# Tuning a minibinder for FrmR, residue by residue

The target is the bacterial transcriptional repressor FrmR.

Target sequence: MTNSKYITRLKRSEGQLRGIQKMIDEDRDCADIVTQLTAVKSSVERVIEMIITENLTGCINQPLDDPEAQKERLEKAIRYLIKRK

Starting binder sequence: SDPVLEAIKKYTGPNGKEYTAVVFKVEDGDETFLIISIFNDKGEAVISVLLMPYSEDLDEFISLYVEDLIYAIEKEDMEVNEDDPDAKKAKAVL

Predicted structure:
């Protein structure tokens, strides 16, 4: 199973989001809440990059038999990378 | 409940800069939270976060969260924030 490391990272972000909910309930300073949300954004972006990288690597290591299908699959994986930027 | 000091650890970030993490554990009803404060190599506070830990080995969990925070600090080029009340409490134990 290639996905357990992604789930573990997402569980860490989930815990941080629970902390942010507590900060909001306590009327903590807006700038501090935004800073913590920014850290969560960065962590989620890291997971996205890891998934795209693993997907592209998988496409290369286990190519489809049909060359046209393989080309389209690779182009789709690359579009995900470009969309992020 | 009152925060209890859990750890003080030093880390080296991806760009070679050193950081110090101060970790407190606090109980709020049935829930356990960590307060993690990150200081740069000048001893200035950069970020303090409140988070609910995933129930695993706490030492490993803290290390992974601190690495994620340092990554975010450097990626977002975060400015120092010495006014955070959690940062002030953490600085007092350094």
């Amino acid at each position: 199973m290639t996905n357990s490391k992604y789930i573990t990272r997402l569980k860490r972000s989930e815990g941080q989001l629970r902390g942010i909910q507590k900060m909001i309930d306590e009327d903590r300073d807006c700038a501090d809440i935004v800073t913590q949300l920014t850290a969560v954004k960065s962590s989620v972006e890291r997971v996205i990059e890891m998934i795209i990288t693993e997907n592209l690597t998988g496409c290369i290591n286990q190519p489809l038999d049909d060359p046209e299908a393989q080309k389209e699959r690779l182009e789709k994986a690359i579009r995900y990378l470009i969309k992020r930027k | 409940s009152d925060p209890v000091l859990e750890a003080i650890k030093k880390y080296t970030g991806p760009n070679g800069k050193e950081y110090t993490a101060v970790v407190f554990k606090v109980e709020d009803g049935d829930e356990t939270f960590l307060i993690i404060s990150i200081f740069n190599d000048k001893g200035e506070a950069v970020i303090s976060v409140l988070l609910m830990p995933y129930s695993e080995d706490l030492d490993e969990f803290i290390s992974l969260y601190v690495e994620d925070l340092i990554y975010a600090i450097e990626k977002e080029d975060m400015e120092v924030n010495e006014d955070d009340p959690d940062a002030k409490k953490a600085k007092a134990v350094l």

All structures and binding outcomes here are computed predictions, not laboratory measurements.

## 1. What does p.Leu50Glu do in the binder's fourth strand?

Result: The design ranks lower than the starting binder. Leu50 rests against target Gly19, Lys22 and Met23, while its backbone hydrogen-bonds to target Gln36. With glutamate, the binder cannot be placed reliably, perhaps because a charge is a poor substitute for that nonpolar packing.

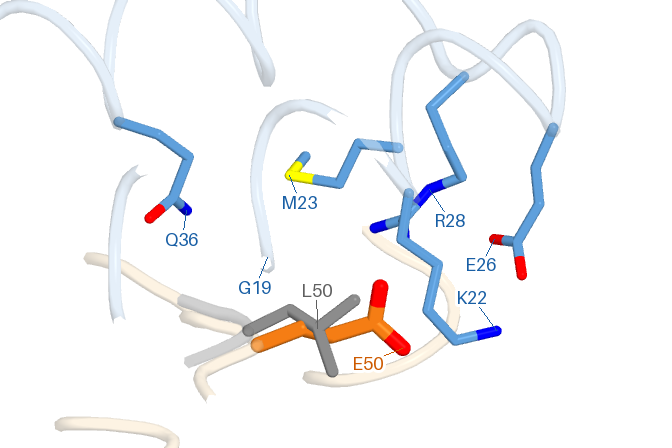
The p.Leu50Glu site, with the old side chain gray, the new one orange, and target residues including Gly19, Lys22 and Met23 blue. Only one of the repeated predictions is pictured each time, with dashes for its possible hydrogen bonds; the text counts only contacts that most of the models share.

## 2. How does p.Tyr71Arg fare in the binder's first helix?

Result: Predicted affinity falls, so Tyr71 stays. The tyrosine lies against target Arg46, whereas the mutant yields no trustworthy model of the complex. Aromatic rings make good neighbours for arginine, and a second positive charge here may be repelled.

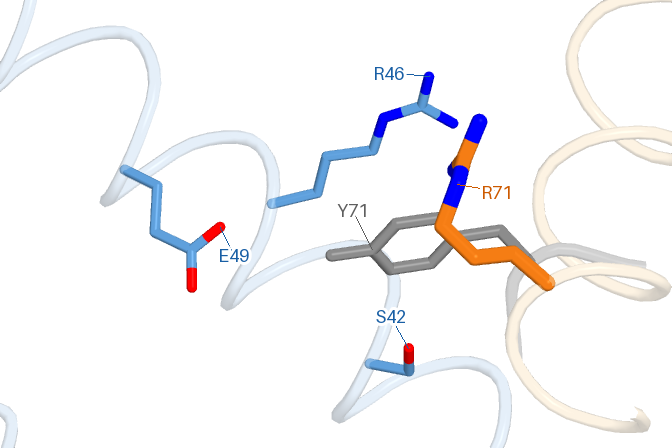
The p.Tyr71Arg variant laid onto the earlier pose, near target Ser42, Arg46 and Glu49.

## 3. What about p.Ala72Thr, one residue along?

Result: This design ranks lower and is set aside. Binder Ala72 meets target Ala39, one small side chain against another. Threonine's branched side chain may crowd that spot, though the mutant's position is too uncertain to show it.

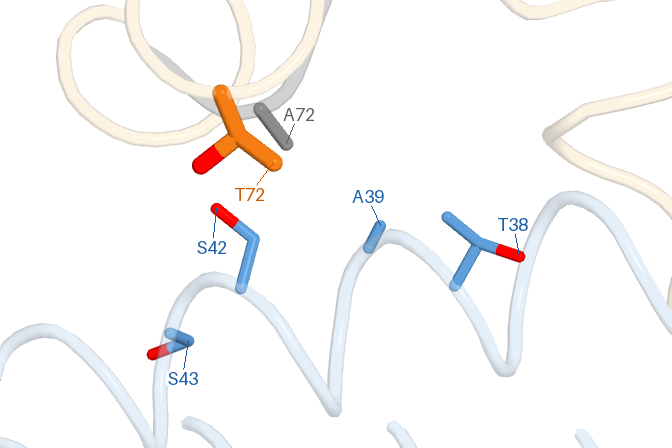
The p.Ala72Thr variant laid onto the earlier pose, beside target Thr38, Ala39 and Ser42.

## 4. What happens with p.Met52Pro in a binder loop?

Result: Predicted affinity falls, and Met52 is kept. Methionine touches target Gly15 and Arg18 and makes a backbone-to-backbone hydrogen bond with Gly15. No dependable binding arrangement emerges with proline, which lacks an amide hydrogen and restricts the backbone. Either property could disrupt that bond.

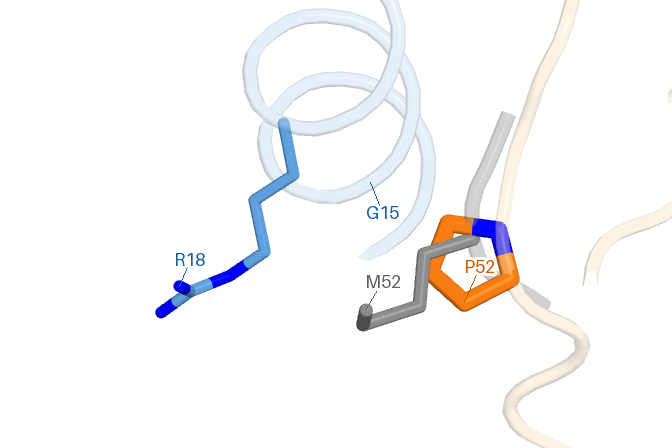
The p.Met52Pro site with target Gly15 and Arg18.

## 5. What does p.Asp86Lys do in the binder's second helix?

Result: It ranks lower, leaving the starting binder as the best design so far. Asp86 forms a salt bridge with target Arg28. Lysine would turn that attraction into repulsion, a plausible reason why the mutant cannot be positioned with confidence.

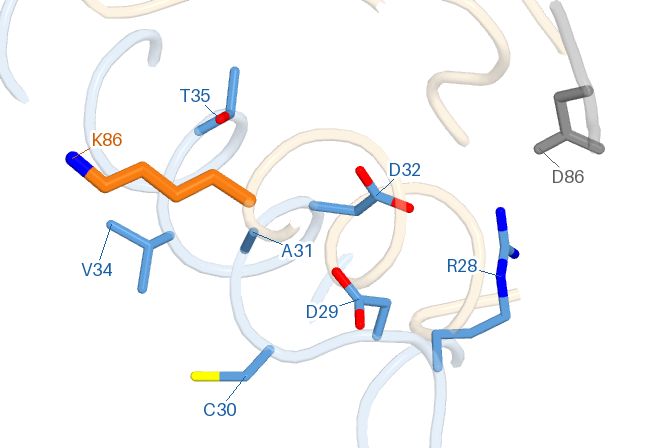
The p.Asp86Lys variant laid onto the earlier pose, near target Arg28 and Asp32.

## 6. How does p.Leu64Gly fare in the binder's first helix?

Result: Predicted affinity rises, making this the best design so far. Leu64 leans against target Arg12, which glycine only grazes, and neighbouring binder Tyr65 gains contact with target Gln16. Removing bulk may let the helix settle more comfortably against FrmR, even though glycine usually destabilizes helices.

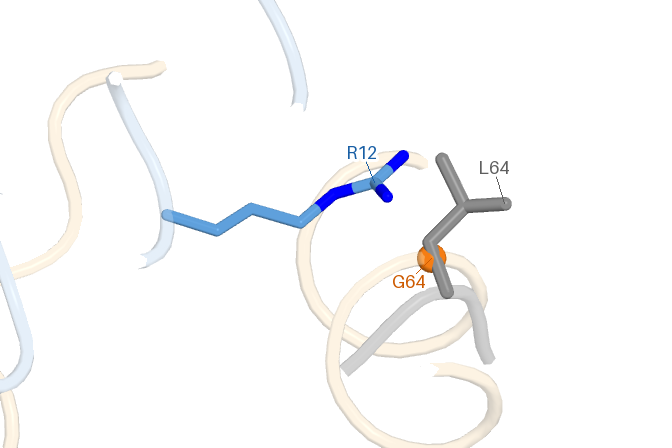
The p.Leu64Gly site with target Arg12.

## 7. What comes of p.Tyr54Gln in a binder loop?

Result: The design ranks lower than the best design so far, so Tyr54 stays. Tyrosine just brushes target Lys11, while glutamine reaches Lys11, Glu14 and Gly15. Elsewhere, binder Gly64 gains a backbone hydrogen bond to target Arg12, and binder Leu50 loses its own to target Gln36. These mixed changes do not clearly explain the drop.

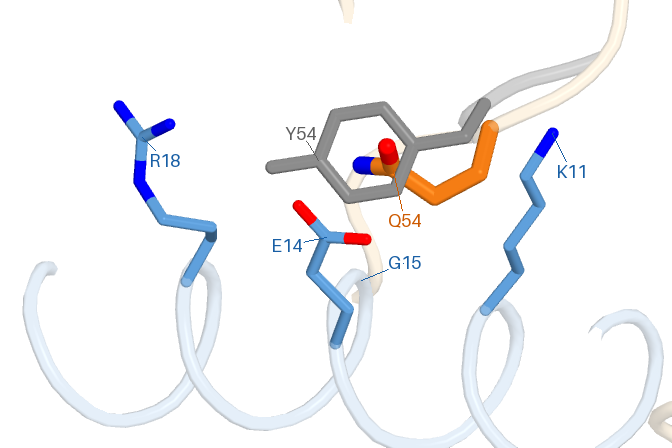
The p.Tyr54Gln site with target Lys11, Glu14 and Gly15.

## 8. What does p.Phe33Gln do in the binder's third strand?

Result: Predicted affinity falls, and the mutation is dropped. Phe33 covers target Arg18, Gly19 and Lys22, but glutamine retains only Lys22. A broad ring probably suits this surface, where glycine leaves room between the long hydrocarbon stems of arginine and lysine.

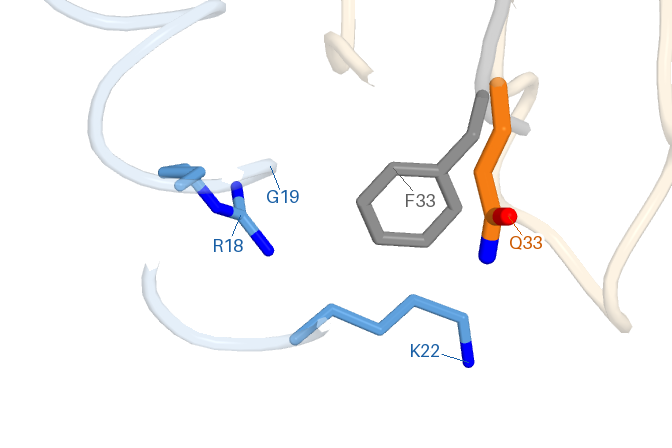
The p.Phe33Gln site with target Arg18, Gly19 and Lys22.

## 9. How does p.Leu51Phe fare in the binder's fourth strand?

Result: Phenylalanine ranks lower, so Leu51 remains. Both side chains contact target Gln16, and the ring also reaches target Gly15. However, binder Glu31 loses its salt bridge to target Arg18, suggesting that the extra bulk disturbs the surrounding fit.

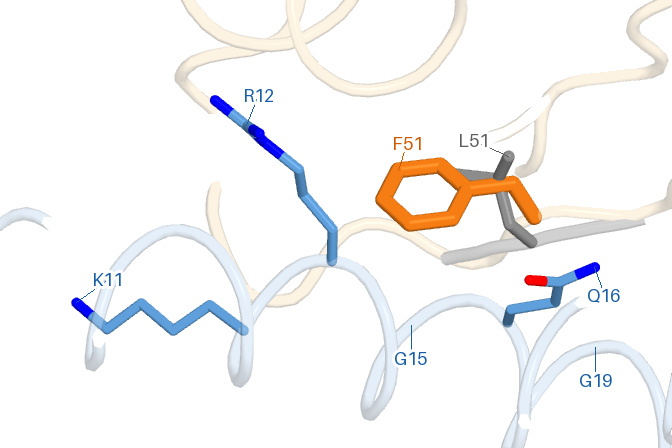
The p.Leu51Phe site with target Gly15 and Gln16.

## 10. What does p.Leu50Glu do with binder Gly64 in place?

Result: Predicted affinity falls sharply, and leucine stays. Leu50 still sits against target Gly19, Lys22 and Met23, its backbone bonded to Gln36, while the mutant again has no reliable placement. Trimming binder position 64 appears to make a charge here no more welcome.

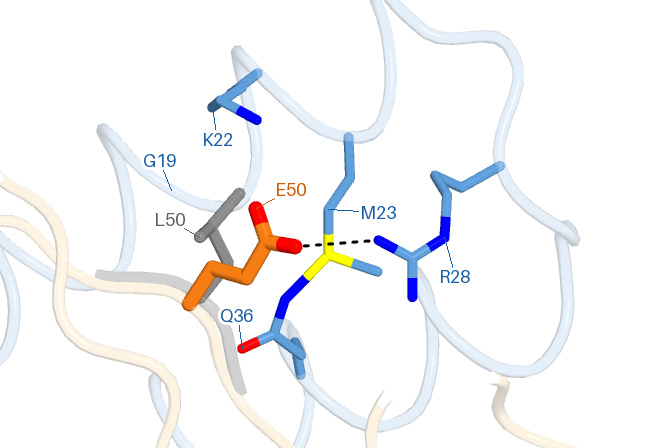
The p.Leu50Glu site with target Gly19, Lys22, Met23 and Gln36.

## 11. What happens with p.Asp84Asn in a binder loop?

Result: The design ranks higher, and Asn84 joins Gly64 in the best design so far. Aspartate forms a salt bridge with target Arg28 but also sits near the negative target Asp32. Neutral asparagine gives up the bridge, instead nestling against Asp32 and hydrogen-bonding to it. Binder Gly64 also gains a backbone hydrogen bond to target Arg12. Replacing repulsion with a hydrogen bond seems to outweigh the lost bridge.

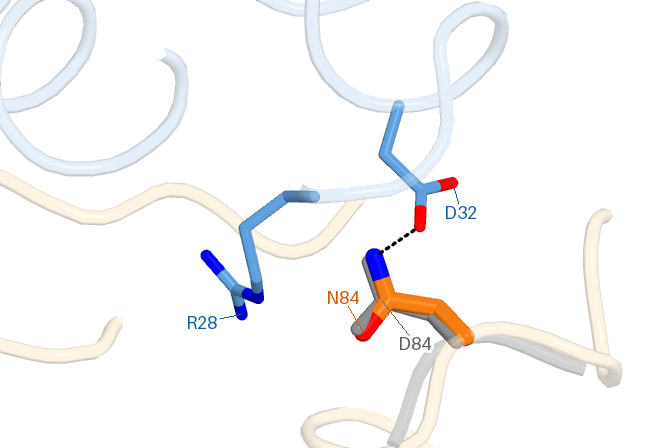
The p.Asp84Asn site with target Arg28 and Asp32.

## 12. How does p.Asp86Ser fare in the binder's second helix?

Result: Predicted affinity is about unchanged, and Asp86 is retained. Serine loses the salt bridge to target Arg28 and finds no lasting partner, while binder Asp28 ends up near the like-charged target Glu26. The bridge thus looks dispensable, so lysine's earlier penalty more likely came from adding a positive charge.

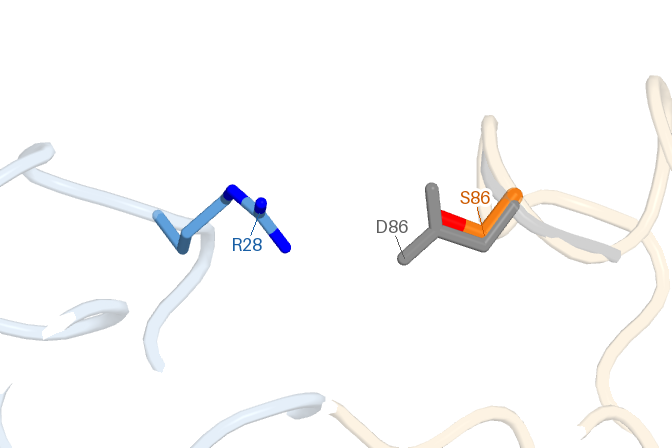
The p.Asp86Ser site with target Arg28.

## 13. What comes of p.Leu51Arg in the binder's fourth strand?

Result: This design ranks far lower and is discarded. Arginine keeps leucine's contact with target Gln16, adds Gly15 and hydrogen-bonds to the backbone of target Arg12. Meanwhile, binder Asp28 loses its packing against target Lys22. The contacts hardly explain so large a drop, but a bulky cation may be costly on this positively charged stretch of FrmR.

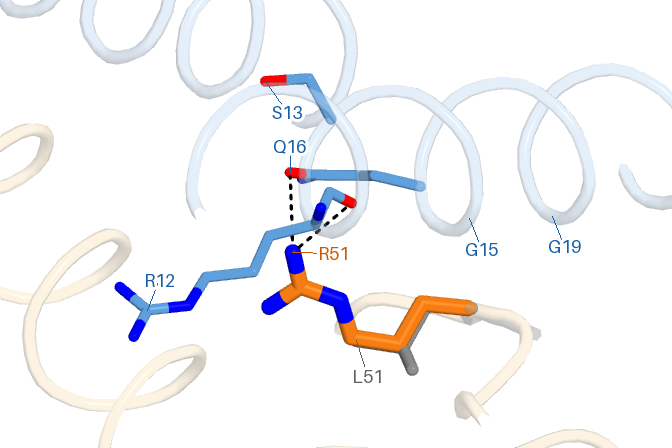
The p.Leu51Arg site with target Arg12, Gly15 and Gln16.

## 14. What does p.Leu50Glu do alongside binder Gly64 and Asn84?

Result: Predicted affinity falls steeply, so Leu50 is kept. This time glutamate can be placed: it preserves the backbone hydrogen bond to target Gln36 and forms salt bridges with target Lys22 and Arg28. But it also approaches the negative target Glu26 and loses leucine's packing against Gly19, Lys22 and Met23. The bridges apparently cannot repay those costs.

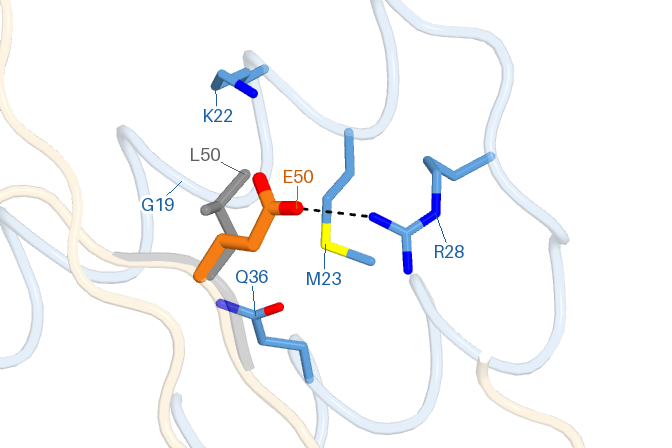
The p.Leu50Glu site with target Lys22, Met23, Arg28 and Gln36.

## 15. How does p.Glu76Met fare in the binder's first helix?

Result: It ranks lower, and Glu76 stays. Both residues touch target Thr38. Methionine removes a negative charge near target Glu45 but sacrifices a hydrogen bond to target Ser42. Binder Met78 also loses target Ala39, although binder Tyr54 gains target Glu14 and Gly15, and binder Phe61 gains target Arg12. The local losses may matter more than the relief from repulsion.

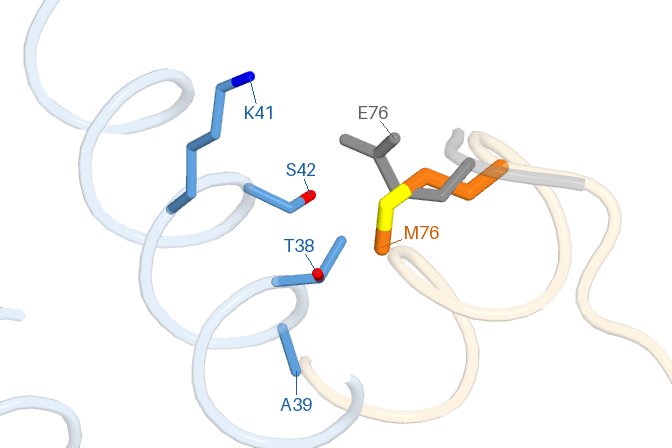
The p.Glu76Met site with target Thr38, Ala39 and Ser42.

## 16. What happens with p.Tyr65Met in the same helix?

Result: Predicted affinity rises, and Met65 is carried forward with Gly64 and Asn84. Just before this mutation, Tyr65 rests only against target Arg12, whereas methionine spans Arg12 and Gln16. Binder Phe61 also meets Arg12, binder Tyr54 trades target Lys11 for Glu14 and Gly15, and binder Asp68 loses its salt bridge to target Arg46. A flexible side chain may follow this surface better than a rigid ring.

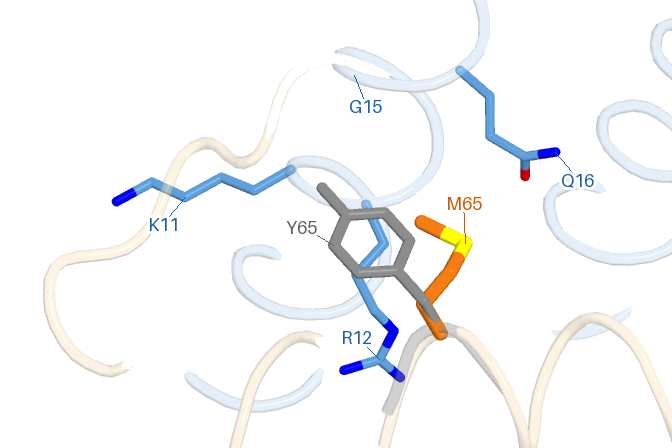
The p.Tyr65Met site with target Arg12 and Gln16.

## 17. What does p.Tyr54Gln do with binder Met65 in place?

Result: The design ranks about level with the best design so far, which keeps Tyr54. Tyrosine now already contacts target Glu14 and Gly15. Glutamine adds target Lys11, while binder Phe33 loses target Arg18. The same mutation ranked lower earlier, so its effect seems to depend on the rest of the binder.

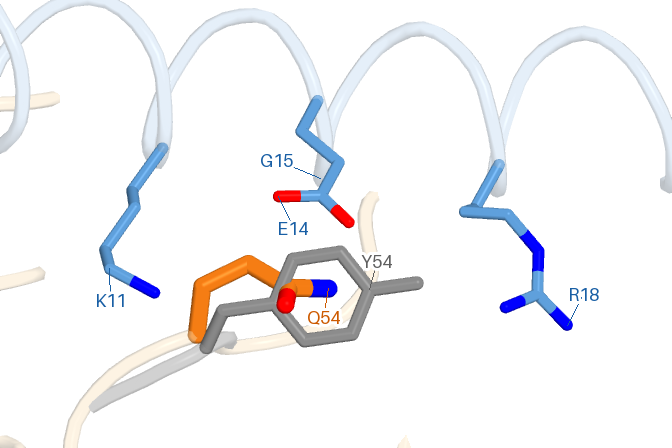
The p.Tyr54Gln site with target Lys11, Glu14, Gly15 and Arg18.

## 18. How does p.Leu51Val fare in the binder's fourth strand?

Result: Predicted affinity holds roughly steady, and Leu51 remains. Valine keeps target Gln16 and adds Gly15. Binder Phe33 gains target Gly19, and binder Tyr54 shifts from target Glu14 and Gly15 to Thr8 and Lys11. Since phenylalanine and arginine also reached Gly15, modest size and nonpolar character seem more important than that contact.

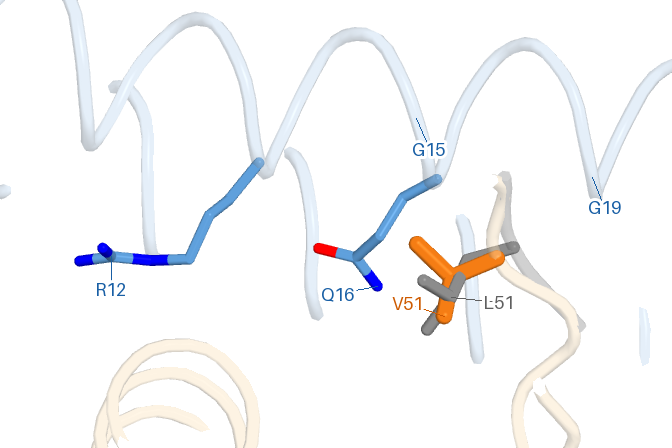
The p.Leu51Val site with target Gly15, Gln16 and Gly19.

## 19. What about p.Leu50Met in the same strand?

Result: The ranking is essentially unchanged, so Leu50 stays. Methionine reproduces the contacts with target Gly19, Lys22 and Met23 and the backbone hydrogen bond to Gln36, while binder Phe33 gains Gly19. Set against glutamate, this suggests that the site needs nonpolar packing, which either leucine or methionine can supply.

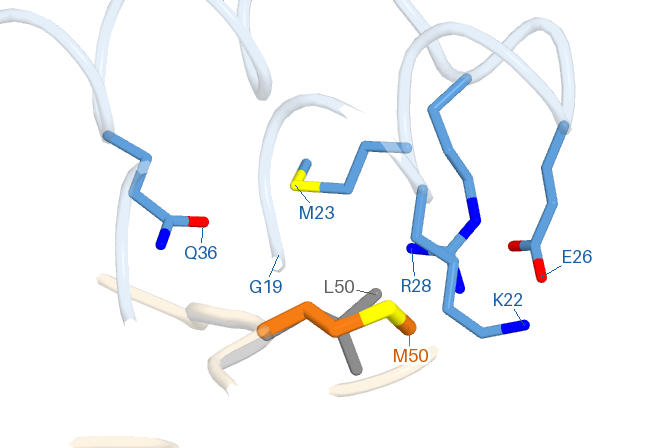
The p.Leu50Met site with target Gly19, Lys22, Met23 and Gln36.

## The best design overall

Design 16, carrying p.Leu64Gly/p.Tyr65Met/p.Asp84Asn, ranks far higher than the starting binder, and its interface is predicted with confidence.

Final binder sequence: SDPVLEAIKKYTGPNGKEYTAVVFKVEDGDETFLIISIFNDKGEAVISVLLMPYSEDLDEFISGMVEDLIYAIEKEDMEVNEDNPDAKKAKAVL

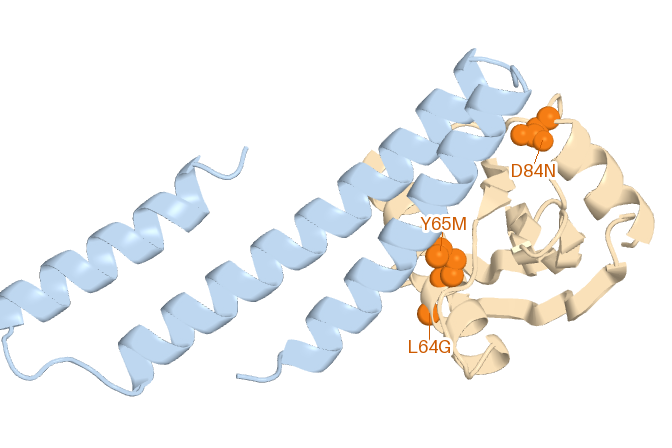
The final complex, with FrmR pale blue, the binder pale orange and the side chains that differ from the start as orange spheres.

## What FrmR wants from a binder

The predictions favor nonpolar cover for the target helix from Gly15 to Met23: leucine or methionine at binder position 50, phenylalanine at 33, and leucine or valine at 51. Backbone hydrogen bonds tie binder Leu50 to target Gln36 and binder Met52 to target Gly15. Here they disfavor glutamate at 50, glutamine at 33, bulky side chains at 51 and proline at 52.

Along the binder's first helix, they favor tiny glycine at 64 and flexible methionine at 65, near target Arg12 and Gln16. They also prefer tyrosine to arginine at 71, alanine to threonine at 72, and hydrogen-bonding glutamate to methionine at 76.

Salt bridges from binder Asp28, Glu31, Asp68 and Lys75 persist in the final model, though no mutation tests them. Near target Arg28 and Asp32, the predictions favor a neutral amide at binder position 84, accept aspartate or serine at 86, and penalize lysine there. A charged side chain is best judged by all its neighbours and by the packing it replaces.